# Designing a minibinder against a bdelloid DED domain-containing protein

The binder covers a mostly helical surface on a DED domain-containing protein from Bdelloidea, where hydrophobic side chains lie among charged ones, bordered by loops.

Target sequence: MTRSDFKLRTLLLEIDRHLTNVDRQRLCFLIGCEDVPRRLLDIIAKDGSAPMTDIWEALFDRRKITINNVNYLIERLGKIERLDLAELLKNYCPLPFSLSATPSTETRSQTTQRTTMSELFNYHDP

Starting binder, 83 residues in three helices: SFSMFVPKILKLMDQVDAAPSPIAFLEQIARTMEREIRRVKRQLRRAEADPKKDKDRIKSLKDTIRNVRLMLKEVRMMIADLQ

Folding the sequences together gives this model.
Amino acid sequence: MTRSDFKLRTLLLEIDRHLTNVDRQRLCFLIGCEDVPRRLLDIIAKDGSAPMTDIWEALFDRRKITINNVNYLIERLGKIERLDLAELLKNYCPLPFSLSATPSTETRSQTTQRTTMSELFNYHDP
Amino acid sequence: SFSMFVPKILKLMDQVDAAPSPIAFLEQIARTMEREIRRVKRQLRRAEADPKKDKDRIKSLKDTIRNVRLMLKEVRMMIADLQ
């Protein structure tokens, strides 16, 4: 297990924790059964509180996401209007641009909610 | 809002290669995760004892414990791979 693999998998766990039940169902609808086995999608459709972990692994297995390219998820998180979560994945990539964006434009646009060092060290125990 | 625990772990993980002993530093990261699991377990016990059974909070705390355990497993595998 590499550090990049750990970082991405940890971010996916954090993203799942912040998805609402409706977000998970919307995201699974956009993923569809051509990309992920239907039985995994059906679990979320019937219970939006179920974890996305198996769906993340199916996306890795089918190479829809890799440690070098998470644009598949960034786009779909944007479509369900979770730009905050899409930004977490954009900030994961060491290079801001993905190879998948060949015909248009260099969009290094910053939706500017970057975590700072002081935020990393300032969590609170409620 | 986002928990600050995950960004903390990711920042520490970025520092492993610069540490004098990467194994000892990874062990420190693992102990930080073990402390977080204990902290969240205390919150879970308090939430379960509360007469107002907030089922959404109880589930969120259980999900957090599950996630940190998965992260801890990965860190333990990294330590084993270096030995």

Binder helices 1 and 3 make most of the initial contacts, facing target Phe6, Thr10 and Leu13 and the target's basic Arg3 and Lys7. Below, residues belong to the binder unless marked as the target's. Each candidate is compared with the reference, the best design so far. All structures, and all judgments of whether binding rises, falls or holds, are computed rather than measured.

## Candidate 1

Helix 2 receives leucine in place of Gln43 and histidine in place of Arg46, neither in steady contact with the target. Computed binding stays about level, and the starting design remains the reference. The pose shifts, but both new residues stay off the interface, which probably explains the tolerance.

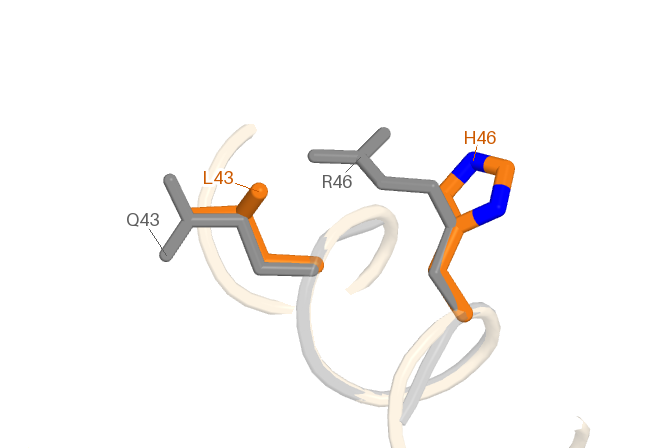
Leucine and histidine in place of Gln43 and Arg46, with old side chains gray, new ones orange, and target residues (blue in other close-ups) too distant to draw. Here and below, any dashes link polar atoms that lie close in one sampled model; some don't hold up in repeat predictions, and the text doesn't count them.

## Candidate 2

Helix 1 takes threonine in place of Phe2, which rests against target His18, and tyrosine in place of Asp14, which forms a salt bridge with target Lys7. Computed binding goes down sharply. No reliable pose emerges, plausibly because an aromatic contact and a charge pair disappear together.

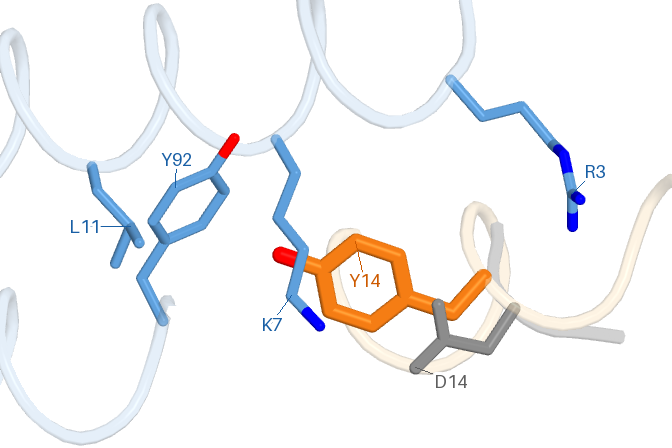
Tyrosine in place of Asp14, overlaid on the reference pose near target Arg3 and Lys7.

## Candidate 3

Leucine goes in place of Phe2, the neighbor of target His18, and phenylalanine in place of Met4, which has no steady partner. Computed binding falls steeply. The binder's placement becomes uncertain; losing one ring or adding the other could be responsible.

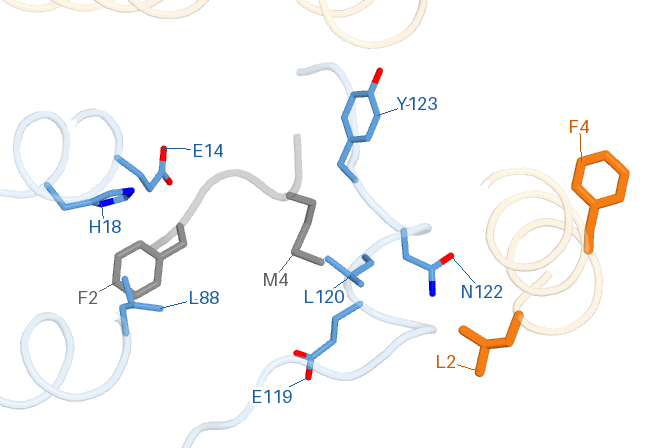
Leucine and phenylalanine in place of Phe2 and Met4, overlaid near target His18 and Leu120.

## Candidate 4

Helix 3 gets arginine in place of Lys59, hydrogen-bonded to the backbone of target Ser49, and aspartate in place of Asn67, which touches target Leu13. Computed binding goes up, making this the reference.

Asp67 keeps its packing and adds a salt bridge to target Arg17, while Arg59 bonds to both backbone and side chain of target Ser49. As the pose shifts, Ser60 and Thr64 gain hydrogen bonds to target Arg17, and Arg66 loses its bond to target Thr53. The new polar network likely helps, though neither mutation is tested alone.

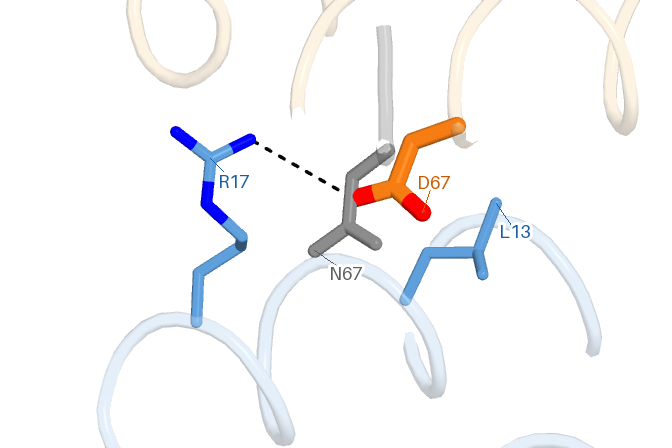
Aspartate in place of Asn67, beside target Leu13 and Arg17.

## Candidate 5

This candidate has lysine in place of Met4, which lacks steady contact, and asparagine in place of Met78, which lies against target Arg3 and Phe6. Computed binding goes down. Lys4 only grazes target Asn122, and Asn78 brushes target Met1 and Thr2. A short polar amide probably cannot cover the phenyl ring as methionine does.

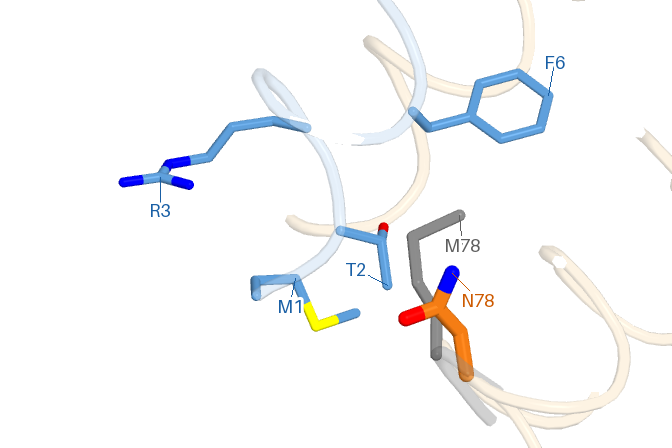
Asparagine in place of Met78, near target Met1, Thr2, Arg3 and Phe6.

## Candidate 6

Valine in place of the noncontacting Leu12 accompanies glutamate in place of Thr64 and asparagine in place of Asp67, both partners of target Arg17. The result is a large drop in computed binding. With no dependable pose, disruption around that arginine is a reasonable guess.

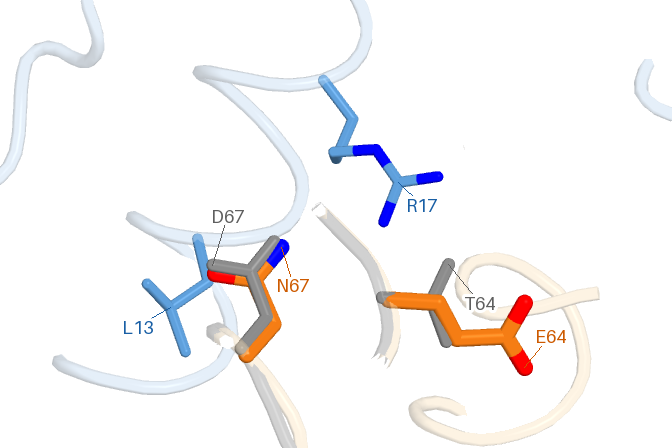
Glutamate and asparagine in place of Thr64 and Asp67, overlaid near target Leu13 and Arg17.

## Candidate 7

Tyrosine stands in place of Asp17, salt-bridged to target Arg3, and tryptophan in place of Met71, which covers target Phe6 and Thr10. Computed binding goes far down. The binder cannot be placed confidently; tyrosine lacks the complementary charge, and rigid tryptophan may crowd a space that flexible methionine fits.

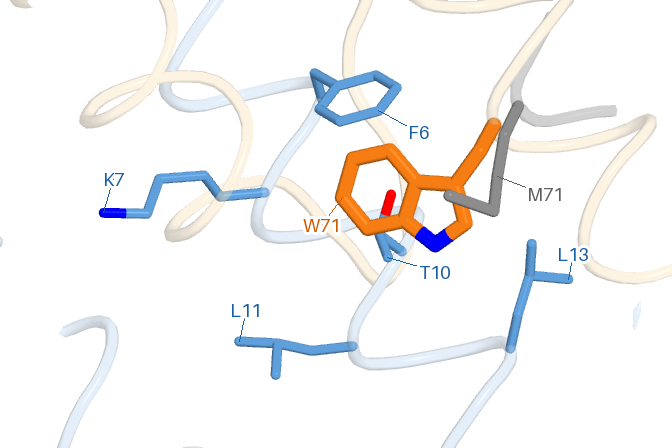
Tryptophan in place of Met71, overlaid near target Phe6, Thr10 and Leu13.

## Candidate 8

Helix 1 carries methionine in place of Val6, threonine in place of Asp14 and glutamine in place of Asp17, which meet target Thr10, Lys7 and Arg3, respectively. Computed binding drops heavily. The pose is unresolved, but neutral residues cannot preserve either salt bridge, a likely cost.

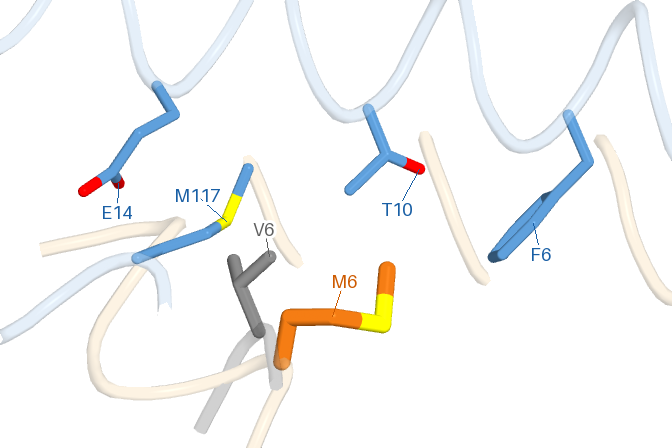
Methionine in place of Val6, overlaid near target Thr10 and Glu14.

## Candidate 9

Alanine in place of Ile9 and glutamine in place of Glu74 alter neighbors of target Phe6, while arginine in place of Asp14 alters the partner of target Lys7. Computed binding goes down greatly. No trustworthy pose results; reduced packing and repulsion between positive charges may both contribute.

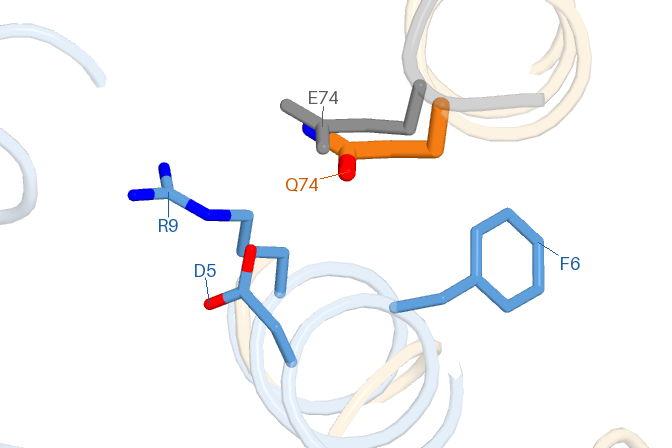
Glutamine in place of Glu74, overlaid near target Asp5, Phe6 and Arg9.

## Candidate 10

Helix 3 takes tryptophan in place of Glu74, which touches target Phe6, and glutamate in place of Asp81, which has no steady partner. Computed binding goes up sharply, and both mutations enter the reference.

Trp74 spreads across target Met1, Phe6, Arg9 and Leu13. Glu81 touches target Met1 and hydrogen-bonds to its backbone. The broad indole ring probably buries more nonpolar surface, while glutamate's extra methylene may supply the reach to the target's N-terminus.

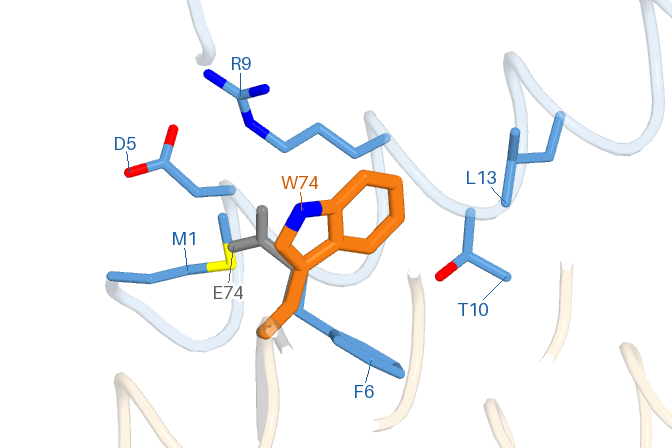
Tryptophan in place of Glu74, among target Met1, Phe6, Arg9 and Leu13.

## Candidate 11

Tryptophan goes in place of Met33, which reaches target Phe6 from helix 2, and glutamate in place of Arg66, which leans on target Pro51. Computed binding falls a long way. Crowding near the target's phenylalanine is possible, but without a credible pose the cause stays open.

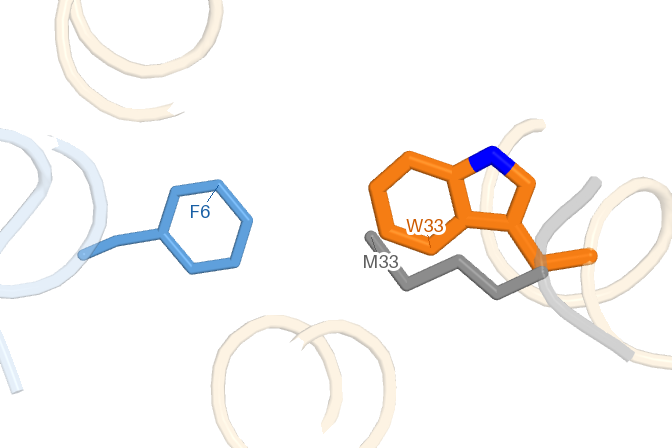
Tryptophan in place of Met33, overlaid near target Phe6.

## Candidate 12

Here aspartate is in place of Ser3, hydrogen-bonded to target Glu14, and tyrosine in place of Leu70, packed against target Leu13. Computed binding goes down steeply. The pose is uncertain; the two acids may repel, and tyrosine may be too bulky.

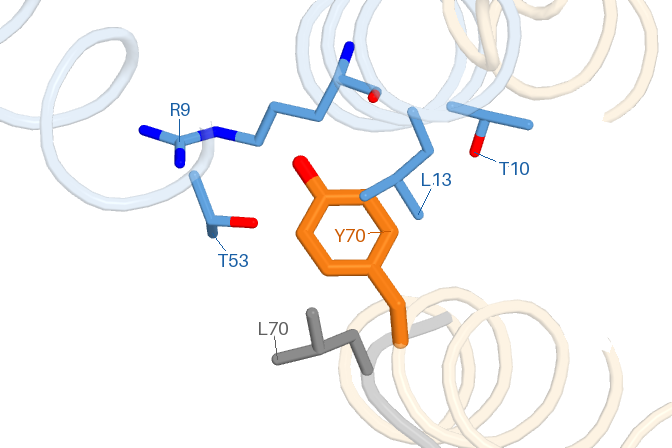
Tyrosine in place of Leu70, overlaid near target Arg9, Leu13 and Thr53.

## Candidate 13

Lysine returns in place of Arg59, bonded to target Ser49, and glutamate in place of Trp74, which spans target Met1, Phe6, Arg9 and Leu13. Computed binding goes down. Lys59 hardly reaches the serine, Glu74 retains only target Met1 and Phe6, and Met77 loses target Met1. Diminished packing is a likely cause.

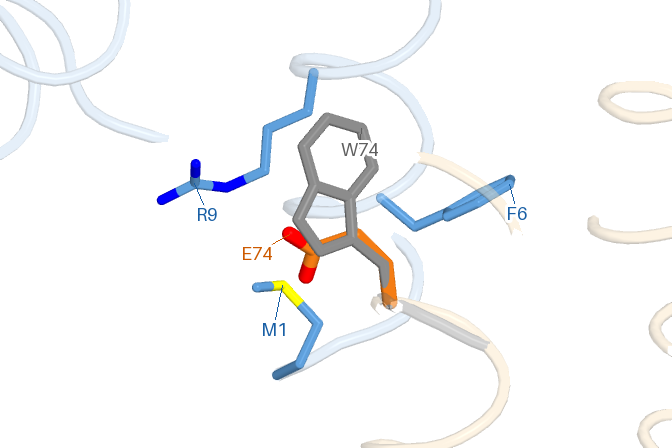
Glutamate in place of Trp74, near target Met1, Phe6 and Arg9.

## Candidate 14

Glutamine appears in place of both Trp74 and Met78, whose contacts include target Met1 and Phe6. The loss of computed binding is large. Gln74 touches only target Phe6, while Gln78 hydrogen-bonds to target Arg3 and the backbone of target Thr2. These bonds apparently cannot repay the lost hydrophobic burial.

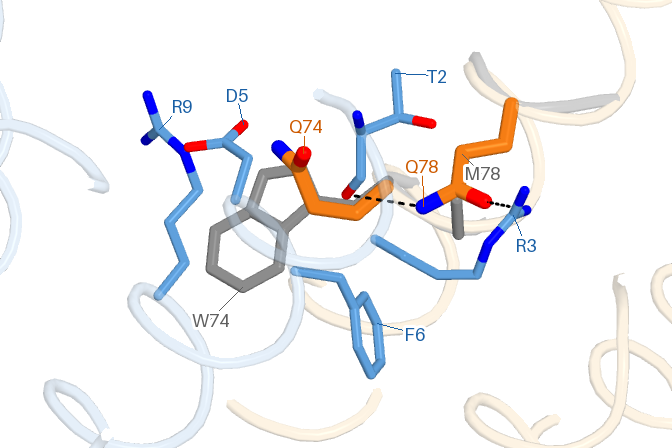
Glutamines in place of Trp74 and Met78, near target Thr2, Arg3 and Phe6.

## Candidate 15

Asparagine in place of Asp67, the charge partner of target Arg17, comes with glutamate in place of Trp74, which covers the patch around target Phe6. Computed binding goes far down. Asn67 still touches target Leu13 but forms no salt bridge, Glu74 covers less, and Met77 leaves target Met1. The electrostatic and packing losses probably add up.

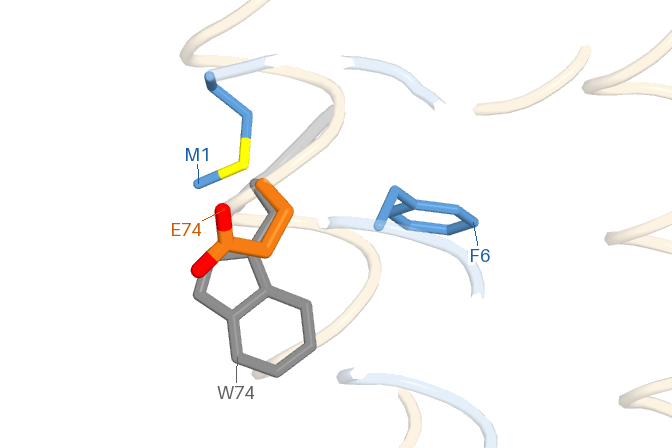
Glutamate in place of Trp74, beside target Met1 and Phe6.

## Candidate 16

Alanine in place of Pro7, now without steady contact, joins the same pair: asparagine in place of Asp67 and glutamate in place of Trp74. Computed binding goes down, though less severely than in candidate 15. The same contacts vanish, but Arg66 regains its hydrogen bond to target Thr53. Alanine makes no steady contact either, so any cushioning is presumably indirect.

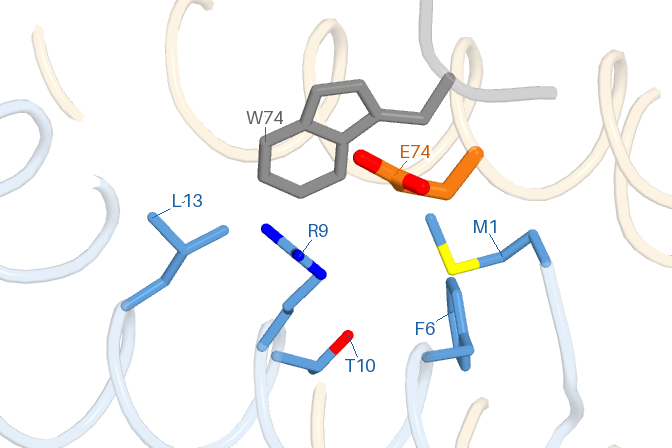
Glutamate in place of Trp74, with target Met1, Phe6, Arg9 and Leu13.

## Candidate 17

Residues without steady target contacts change: lysine in place of Pro7, isoleucine in place of Lys8 and lysine in place of Arg46. Computed binding plunges. No convincing pose remains, and the reference's contacts do not explain why.

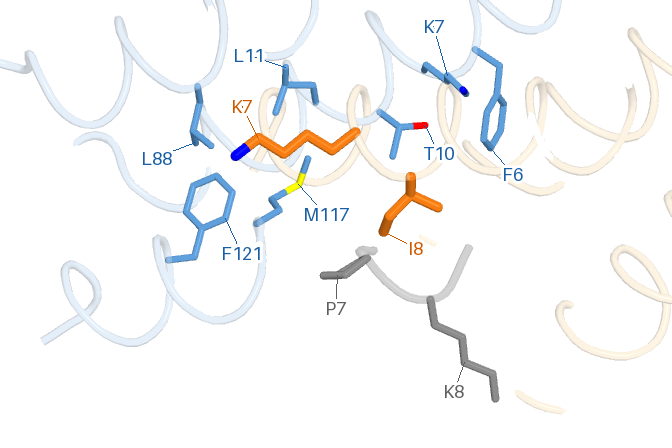
Lysine and isoleucine in place of Pro7 and Lys8, overlaid near target Lys7, Leu11 and Phe121.

## Candidate 18

Valine goes in place of the noncontacting Ile23, lysine in place of Arg59, bonded to target Ser49, and aspartate in place of Ser60, now just grazing target Arg17. Computed binding goes up, and all three pass into the reference.

In a shifted pose, Asp60 makes a salt bridge and a backbone hydrogen bond to target Arg17. Val23 stays off the interface and Lys59 only skims target Ser49, so the new charge pair is the likeliest explanation, although it is not isolated.

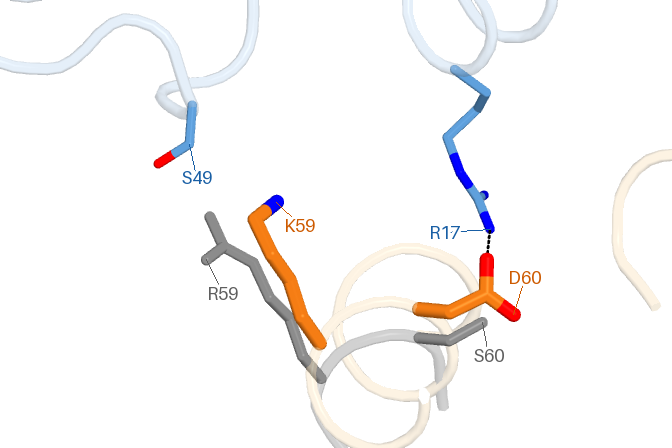
Lysine and aspartate in place of Arg59 and Ser60, near target Arg17 and Ser49.

## Candidate 19

Helix 1 receives phenylalanine in place of Met13, tyrosine in place of Val16 and tryptophan in place of Asp17. All the originals touch target Arg3, and Met13 also meets target Phe6. Computed binding goes down.

Phe13 keeps its partners, Tyr16 loses contact, and Trp17 lies against the arginine without a salt bridge. Met77 and Met78 lose target Met1 and Arg3, respectively. Aromatic bulk seems a poor substitute for charge pairing here.

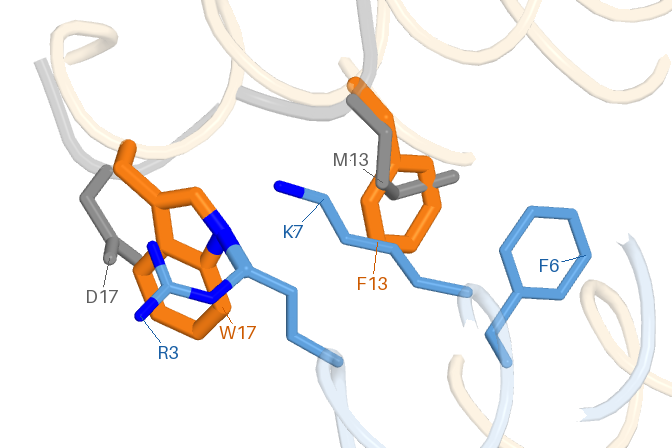
Phenylalanine and tryptophan in place of Met13 and Asp17, near target Arg3, Phe6 and Lys7.

## What this target wants from a binder

Candidate 18 is the best design, with a confidently predicted interface and computed binding far above the start. It carries Val23, Asp60, Asp67, Trp74 and Glu81, with position 59 back to lysine.

Final sequence: SFSMFVPKILKLMDQVDAAPSPVAFLEQIARTMEREIRRVKRQLRRAEADPKKDKDRIKDLKDTIRDVRLMLKWVRMMIAELQ

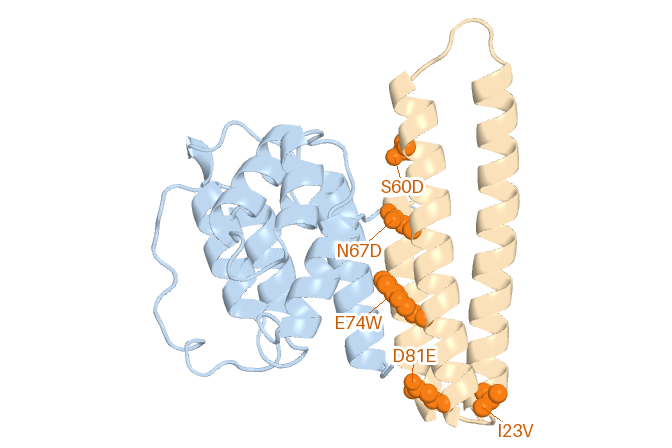
The final complex, with the target pale blue, the binder pale orange and side chains that differ from the start as orange spheres.

The predictions favor a hydrophobic center over target Phe6, Thr10 and Leu13, built from Ile9, Leu10, Met13, Met33, Met71, Trp74, Val75 and Met78. Position 74 appears to suit a broad aromatic ring, and position 78 a long nonpolar chain.

Around that center, they favor acids facing the target's bases: Asp14 for target Lys7, Asp17 for target Arg3, and Asp60 and Asp67, supported by Thr64, for target Arg17. Glu81 reaches the target's N-terminal backbone.

They disfavor designs that remove those salt bridges, put polar side chains at 74 or 78, or add large rings at 33, 70 or 71. Because the mutations come in groups, each of these preferences remains an inference.